Biochemist: A tryptophan sits on a helix in this site, the only one there. The target is an antibiotic biosynthesis monooxygenase from Rhodobacterales, possibly just one domain, and the binder is an antibody Fv.

Target: MYARITPYKMKPGSKDAAMKIMDKLKDQIMALPGQHSFLNVLDDKAGSGYVVSTTELSETSPETAEKIKGLWANFASYIEGQPQAHSFEVLADWKR

Starting binder: VH: EVQLVESGGGLIQPGGSLRLSCAASGLTLSNYDMSWVRQAPGKGLEWVSVLYTGGGTNYAGSVKGRFTISRDNSKNTLYLQMNSLRAEDTAVYYCARDGMFGFFDVWGQGTTVTVSS VL: DIQMTQSPSSLSASVGDRVTITCRASQSVDDYVNWYQQKPGKAPKLLIYATKNLQSGVPSRFSGSGSGTDFTLTISSLQPEDFATYYCQQVGSKGVRTFGPGTKVDIK

In silico complex, binder last:
Amino acid sequence: MYARITPYKMKPGSKDAAMKIMDKLKDQIMALPGQHSFLNVLDDKAGSGYVVSTTELSETSPETAEKIKGLWANFASYIEGQPQAHSFEVLADWKR
Amino acid sequence: EVQLVESGGGLIQPGGSLRLSCAASGLTLSNYDMSWVRQAPGKGLEWVSVLYTGGGTNYAGSVKGRFTISRDNSKNTLYLQMNSLRAEDTAVYYCARDGMFGFFDVWGQGTTVTVSS
Amino acid sequence: DIQMTQSPSSLSASVGDRVTITCRASQSVDDYVNWYQQKPGKAPKLLIYATKNLQSGVPSRFSGSGSGTDFTLTISSLQPEDFATYYCQQVGSKGVRTFGPGTKVDIK
Repeated sequence: MYARITPYKMKPGSKDAAMKIMDKLKDQIMALPGQHSFLNVLDDKAGSGYVVSTTELSETSPETAEKIKGLWANFASYIEGQPQAHSFEVLADWKR
Repeated sequence: EVQLVESGGGLIQPGGSLRLSCAASGLTLSNYDMSWVRQAPGKGLEWVSVLYTGGGTNYAGSVKGRFTISRDNSKNTLYLQMNSLRAEDTAVYYCARDGMFGFFDVWGQGTTVTVSS
Repeated sequence: DIQMTQSPSSLSASVGDRVTITCRASQSVDDYVNWYQQKPGKAPKLLIYATKNLQSGVPSRFSGSGSGTDFTLTISSLQPEDFATYYCQQVGSKGVRTFGPGTKVDIK
């Protein structure tokens, strides 16, 4: 199990618009190859957020990488700068 | 301060090979998609290749099969291996930070490749 | 692959002029266009990302607009440091990054 974690900075006042876009994209996000779970967290006061996506695949194909970029492009007007994904091995994933 | 510094350019004969390097500081290359972009003398910008964080690659049609993009994470350095060089490969070669939105927000200063008899 | 054109290919203008540069894609795209400035002997510099978003540190006299196939970069009051070549750029669905041919802005 692997994780991609993407820190981002939300522009002030953008939360509601970004959530509406995210809801429209849910099926495309969950259809990504190997996609296991998706968590998006935001400290709206600070504007700091993280997307945590878990996958069974250790590598992202070029085609999947471009699809992920296309999904993120829908948010370009609502976040500052260009988010960068970081890859991790999942050491523990405990759920009730 | 984020910096990208290209090196390895020079004069080479047609059919020759050359490897360009891009040393990064202030960023960890394995965390970013990285591209090479070139500019022939007096001409516009031409994208050459991208290396994705996941290890995949893509190339412009004009260089596919001849050029190979790679990185060495321990040296924080991006490479462009250029084989079967042609006169039309003469250009300044920039490395650039690519990213989630597909724009190039950090550029090196470029290294010059001249392919001439 | 999507072809990009820019208009005009070059122009001459005076300090204080309003300058408009257009970029056209060969097909309508859901993607957006980025804009770069390049001065002679220097690397390109990002000005505008995602059609209308001003990059940090770029003066507010630069603005971008457009949709579909037609995109515009505007300099509201040209300054001496703005004499440069300007490029638009997009990313196609197959991950090919494409630049326009450039627009050179010269002093009149």

Structural biologist: That is target Trp72, with each chain numbered sequentially, not by an antibody scheme. Every structure and outcome here is a prediction, unsupported by affinity measurements.

Biochemist: What happens with heavy p.Asn31Asp and p.Phe101Trp?

Structural biologist: Heavy Asn31 hydrogen-bonds to target His86, while Phe101, in CDR-H3, lies against target Trp72, Ala73, Ala76, Ile79, Gln82 and Pro83. The predicted effect is neutral. Asp31 trades His86 for a backbone hydrogen bond with target Gln84. Trp101 covers much the same largely hydrophobic patch, which apparently accepts a bigger ring.

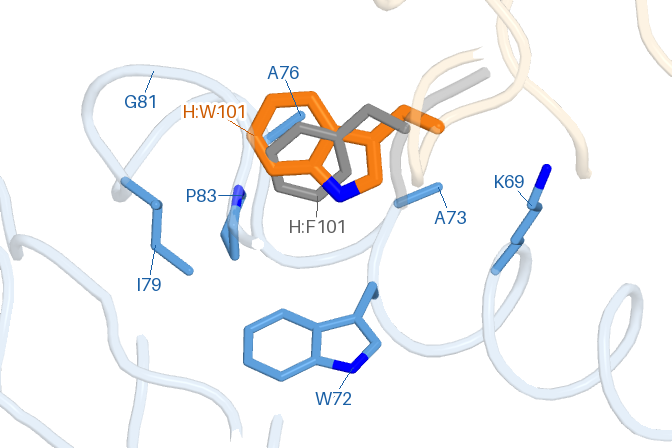
Heavy p.Phe101Trp near target Trp72, Ile79 and Pro83, with the old side chain gray, the new one orange and target residues blue. Dashes in these pictures mark polar contacts in a single prediction; the discussion ignores those that don't recur across predictions.

Biochemist: And heavy p.Tyr52Met with light p.Tyr49Asp?

Structural biologist: Heavy Tyr52, in CDR-H2, rests on target Pro62, Ala65, Glu66 and Lys69; framework light Tyr49 only grazes the target. The variant ties in silico. Met52 keeps just Ala65 and Asp49 makes no lasting contact, but new hydrogen bonds to target Gln82, Gln84 and Ala85 may compensate.

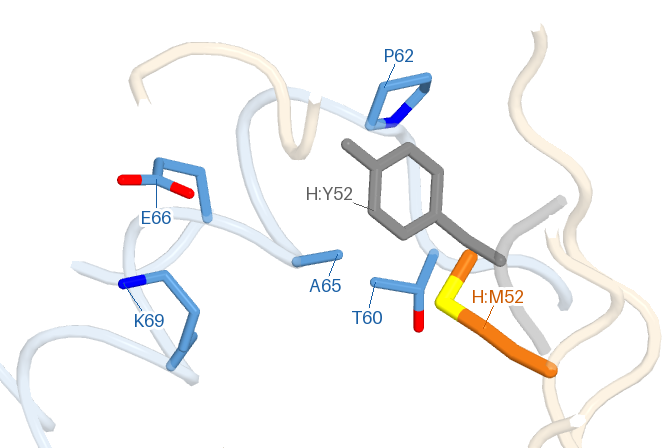
Heavy p.Tyr52Met near target Pro62, Ala65, Glu66 and Lys69.

Biochemist: What about heavy p.Gly99Lys and p.Gly102Ala?

Structural biologist: These CDR-H3 glycines make backbone hydrogen bonds with target Lys69 and Gln82, respectively. The pair is far inferior by the score, and no reliable binding mode emerges. Lys99 might crowd the loop or repel Lys69, though either mutation could be responsible.

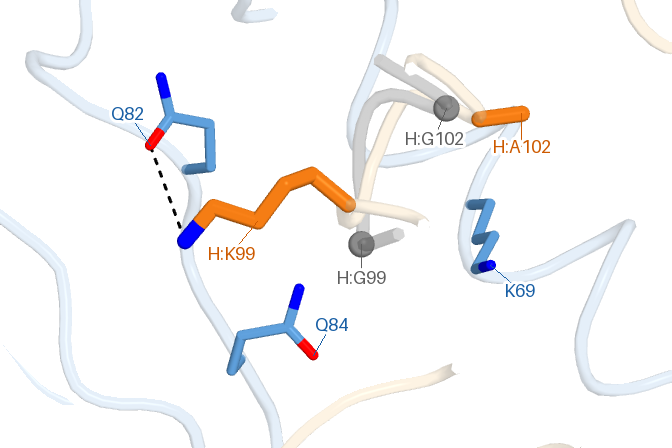
Heavy p.Gly99Lys and p.Gly102Ala with target Lys69, Gln82 and Gln84.

Biochemist: How do heavy p.Phe101Tyr and light p.Arg97Glu fare?

Structural biologist: Phe101 covers the Trp72 patch; light Arg97, in CDR-L3, forms a salt bridge with target Glu66 but sits near target Lys69. The score is about level. Tyr101 retains most of the packing. Glu97 pairs with Lys69 and neighbours Glu66, so reversing the charge seemingly exchanges one attraction and repulsion for another.

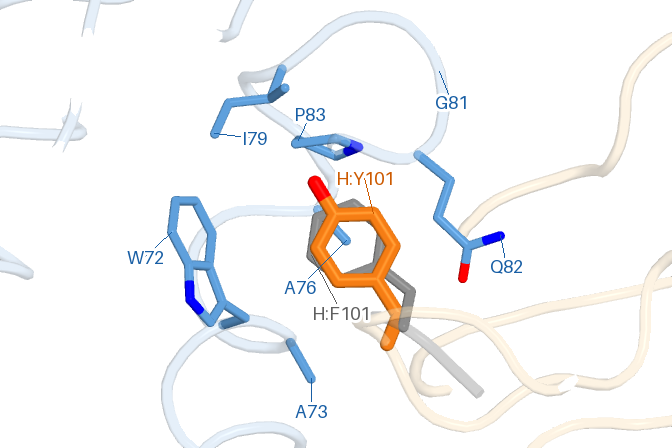
Heavy p.Phe101Tyr near target Trp72, Ala76 and Pro83.

Biochemist: Then heavy p.Asp33Gln with p.Phe101Ser?

Structural biologist: Heavy Asp33, in CDR-H1, is salt-bridged to target Lys69, and Phe101 supplies hydrophobic packing. This variant underperforms badly in silico, with no dependable placement. Losing the charge, the ring or both could explain it.

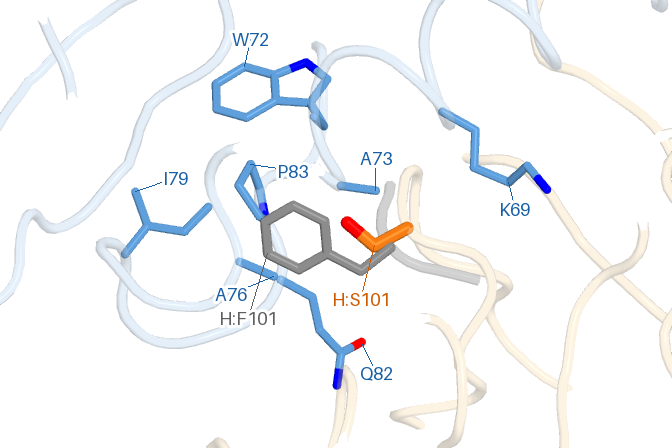
Heavy p.Phe101Ser with target Trp72, Ile79 and Pro83.

Biochemist: What of heavy p.Leu29Phe and light p.Gly95Val?

Structural biologist: Heavy Leu29 has no stable target contact, and light Gly95, in CDR-L3, brushes target Glu66. The predicted effect is positive, making this the best design so far. Phe29 stays off the target, while Val95 meets target Pro62 and Glu63. Heavy Asp33 and Thr53 gain hydrogen bonds to target Gln84 and Ala85. Added packing may help, but neither mutation is isolated.

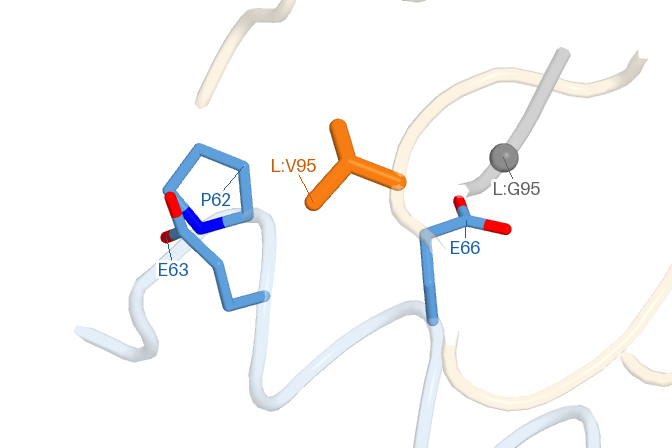
Light p.Gly95Val near target Pro62, Glu63 and Glu66.

Biochemist: On that background, heavy p.Asp98Arg and light p.Tyr32Trp?

Structural biologist: Heavy Asp98 pairs with target Lys69 and has a backbone hydrogen bond with Gln84; light Tyr32 touches target Ala73. The result is inferior by the score. Arg98 reaches target Glu66 but presses against the positive Lys69. Trp32 adds target Gly70 and Asn74, yet the bonds gained in the previous trial disappear. That loss and the repulsion may outweigh the additions.

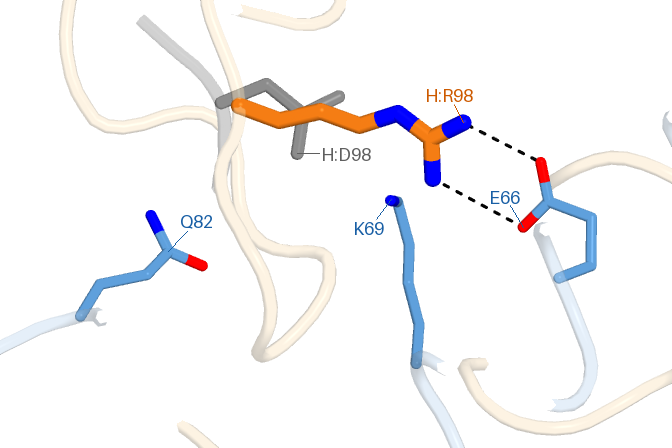
Heavy p.Asp98Arg near target Glu66, Lys69 and Gln82.

Biochemist: And heavy p.Gly56Ile with light p.Val95His?

Structural biologist: Heavy Gly56, in CDR-H2, has no persistent contact; light Val95 touches target Pro62 and Glu63. The variant outperforms the best design so far in silico and replaces it. Ile56 settles against target Glu59 and Pro62, whereas His95 only skims Glu66 and heavy Asp98 loses its salt bridge. The isoleucine's packing is a plausible but unproven cause.

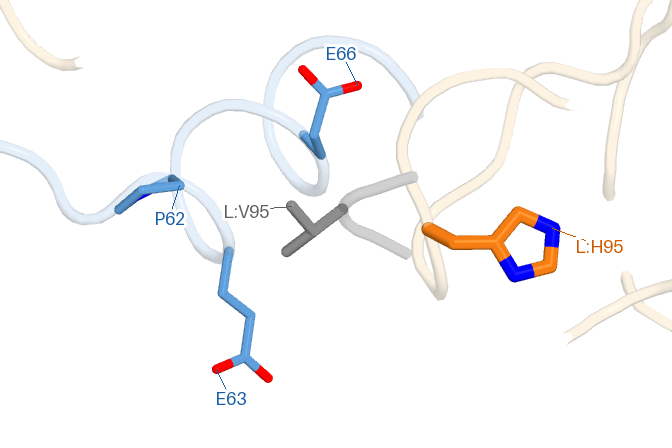
Light p.Val95His near target Pro62, Glu63 and Glu66.

Biochemist: What follows from heavy p.Phe101Gly and light p.Tyr32Asp?

Structural biologist: Phe101 still covers the Trp72 patch, and light Tyr32 contacts target Ala73 and Asn74. The predicted effect is strongly negative, leaving no credible pose. Removing both rings probably strips too much packing from that helix.

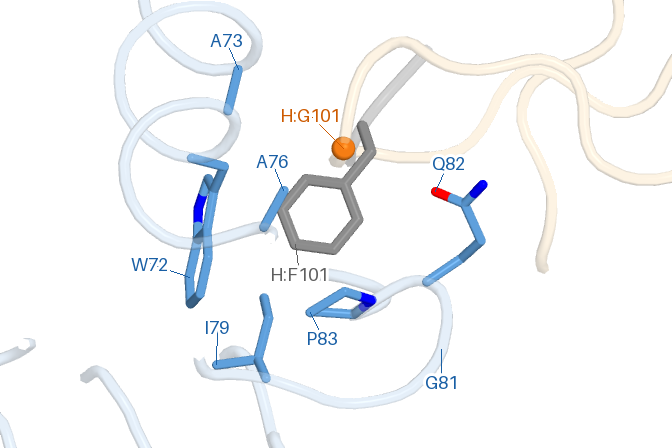
Heavy p.Phe101Gly with target Trp72, Ala76 and Pro83.

Biochemist: How about heavy p.Tyr32Lys and p.Gly99Pro?

Structural biologist: Heavy Tyr32 leans on target Gln84, and Gly99 bonds through its backbone to Lys69. By the score, this is far inferior. The binder shifts, and neither new residue holds a contact. Proline restricts the backbone and may distort CDR-H3, though losing the tyrosine could also matter.

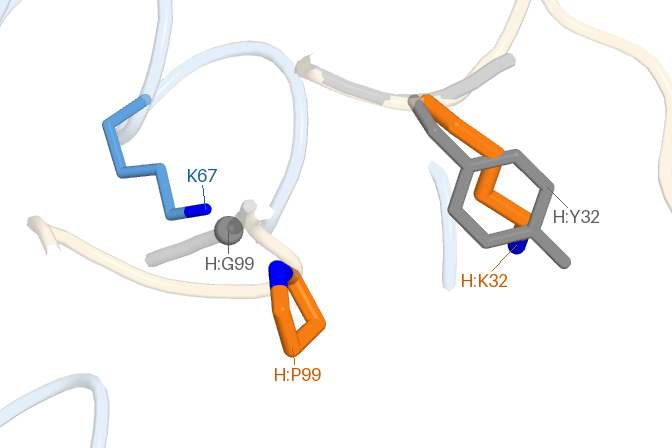
Heavy p.Gly99Pro and p.Tyr32Lys with target Lys67, the earlier binder overlaid on the variant's pose.

Biochemist: And heavy p.Thr57Trp with light p.Asn53Leu?

Structural biologist: Heavy Thr57 just reaches target Pro62; light Asn53, in CDR-L2, now hydrogen-bonds to target Ser77. The pair underperforms in silico. Trp57 adds no real contact, and Leu53 touches target Ala76 and Ser77 but cannot keep the side-chain hydrogen bond, a possible reason for the decline.

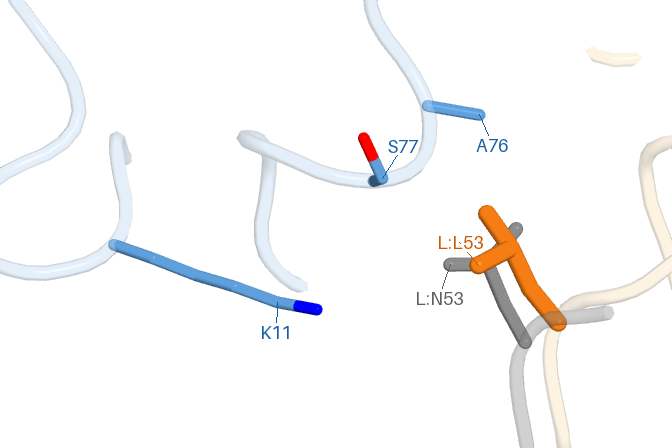
Light p.Asn53Leu near target Lys11, Ala76 and Ser77.

Biochemist: What does heavy p.Gly99Lys do alongside p.Phe101Ala?

Structural biologist: These positions contact target Lys69 and the Trp72 patch, respectively. The predicted effect is heavily negative, and the binder finds no convincing position. Both positions have featured in earlier large setbacks, so crowding at 99 and lost packing at 101 are both candidates.

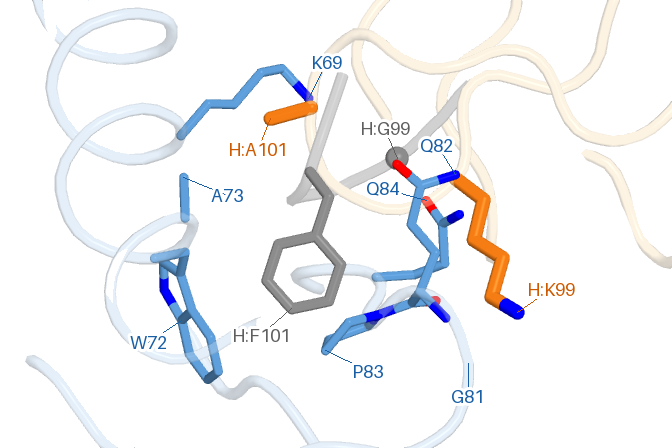
Heavy p.Phe101Ala and p.Gly99Lys overlaid on the earlier pose, with target Lys69, Trp72 and Pro83.

Biochemist: And heavy p.Met100Leu with p.Phe101Ile?

Structural biologist: Heavy Met100 touches target Lys69, Trp72, Pro83 and Ala85, with Phe101 on the adjoining patch. In silico, little changes. Leu100 keeps a backbone hydrogen bond with Pro83 and reaches target Thr6, while Ile101 preserves most of the ring's contacts. Hydrophobic bulk seems to matter more than aromaticity.

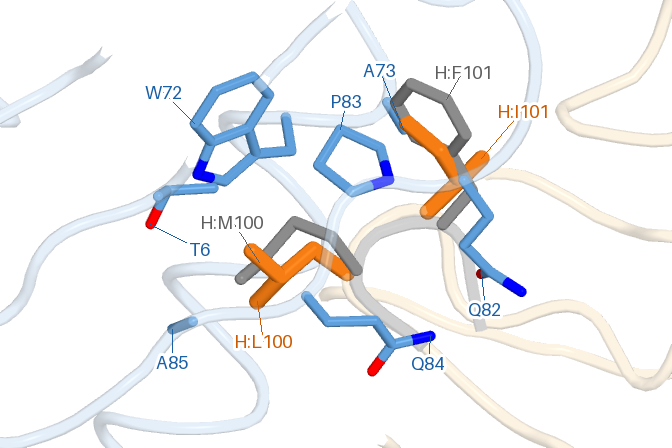
Heavy p.Phe101Ile and p.Met100Leu near target Thr6, Trp72 and Pro83.

Biochemist: What about heavy p.Ile56Lys and light p.Asn53Arg?

Structural biologist: Heavy Ile56 rests on target Glu59 and Pro62, and light Asn53 bonds to target Ser77. The variant underperforms by a wide margin in silico. Lys56 gains a salt bridge with Glu59 but leaves Pro62; Arg53 loses the hydrogen bond and approaches target Lys11. The new ion pair apparently cannot offset those losses and the repulsion.

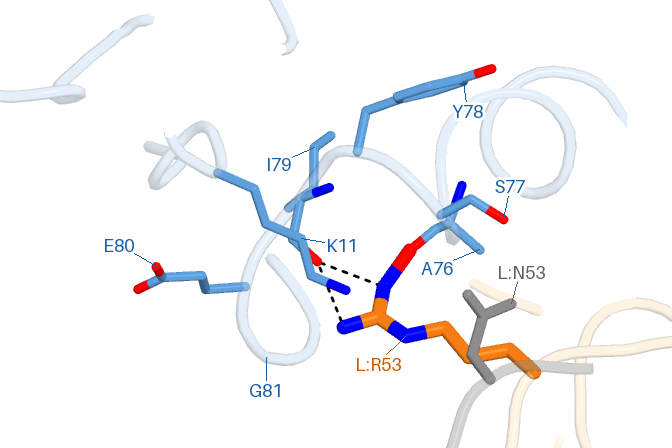
Light p.Asn53Arg near target Lys11, Ala76 and Ser77.

Biochemist: How do heavy p.Gly102Asn and p.Phe103Tyr compare?

Structural biologist: Both old residues make backbone hydrogen bonds with target Gln82, which Phe103 also lies against. The pair is superior by the score and becomes the best design so far. Those contacts persist, Asn102 adds hydrogen bonds to target Glu66 and Lys69, and Tyr103 adds one to the Gln82 backbone. A neutral amide can donate and accept, which probably suits those opposite charges, though either mutation could drive the gain.

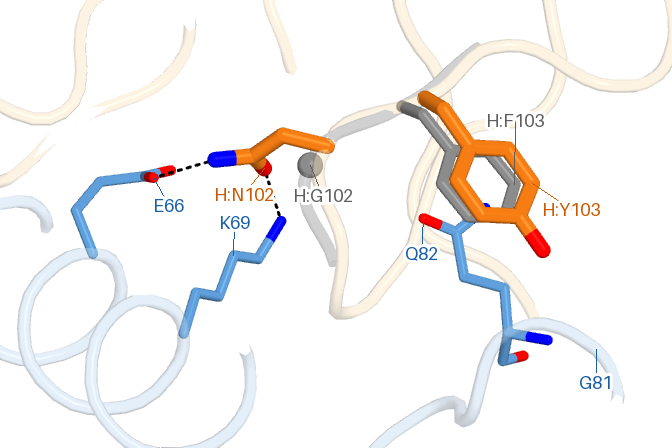
Heavy p.Gly102Asn and p.Phe103Tyr near target Glu66, Lys69 and Gln82.

Biochemist: And heavy p.Tyr52Val with p.Gly99Asn?

Structural biologist: Tyr52 lies along the target helix from Pro62 to Lys69, and Gly99 bonds to Lys69. The predicted effect is sharply negative, with no trustworthy pose. Since methionine was tolerated at 52 and even an uncharged replacement at 99 accompanies a large drop, I suspect the glycine's small size or flexibility matters. Valine may contribute too.

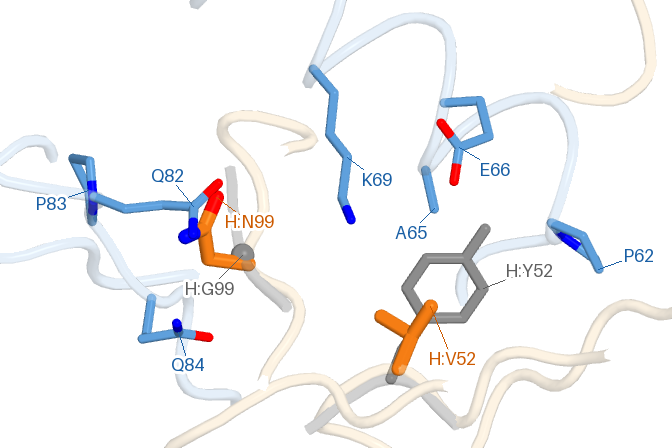
Heavy p.Tyr52Val and p.Gly99Asn overlaid on the earlier pose, with target Pro62, Glu66 and Lys69.

Biochemist: Which design comes out best overall?

Structural biologist: The one carrying heavy p.Leu29Phe, p.Gly56Ile, p.Gly102Asn and p.Phe103Tyr, plus light p.Gly95His, reached through valine. It far outperforms the start in silico, with a confidently predicted interface.

Final binder: VH: EVQLVESGGGLIQPGGSLRLSCAASGLTFSNYDMSWVRQAPGKGLEWVSVLYTGGITNYAGSVKGRFTISRDNSKNTLYLQMNSLRAEDTAVYYCARDGMFNYFDVWGQGTTVTVSS VL: DIQMTQSPSSLSASVGDRVTITCRASQSVDDYVNWYQQKPGKAPKLLIYATKNLQSGVPSRFSGSGSGTDFTLTISSLQPEDFATYYCQQVGSKHVRTFGPGTKVDIK

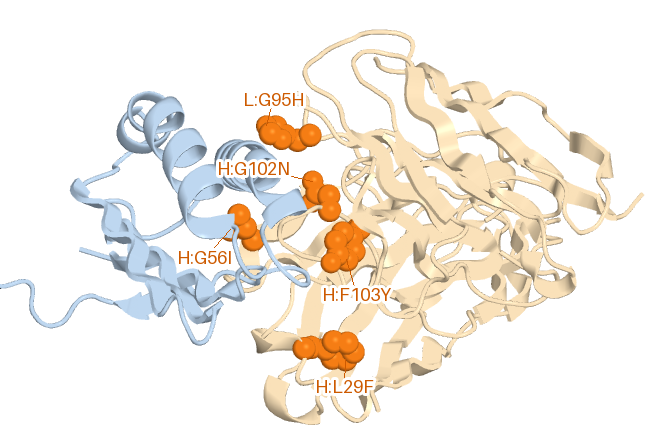
The final complex, with the target pale blue, the binder pale orange and side chains differing from the start as orange spheres.

Biochemist: So what does this target want from a binder?

Structural biologist: The predictions favor bulky hydrophobic residues at heavy 100 and 101 against target Trp72 and Pro83, next to glycine at heavy 99. Around target Glu66 and Lys69, the best design offers heavy Asp33, Tyr52 and Asn102, plus light Arg97. The predictions also favor heavy Ile56 against target Pro62, heavy Tyr103 at target Gln82, and light Asn53 bonding to target Ser77.

They disfavor replacing heavy Gly99, shrinking heavy 101 to a tiny side chain, exchanging heavy Ile56 for lysine, and adding positive charge near target Lys69 or Lys11. Every trial pairs mutations, so each single-position preference remains an inference.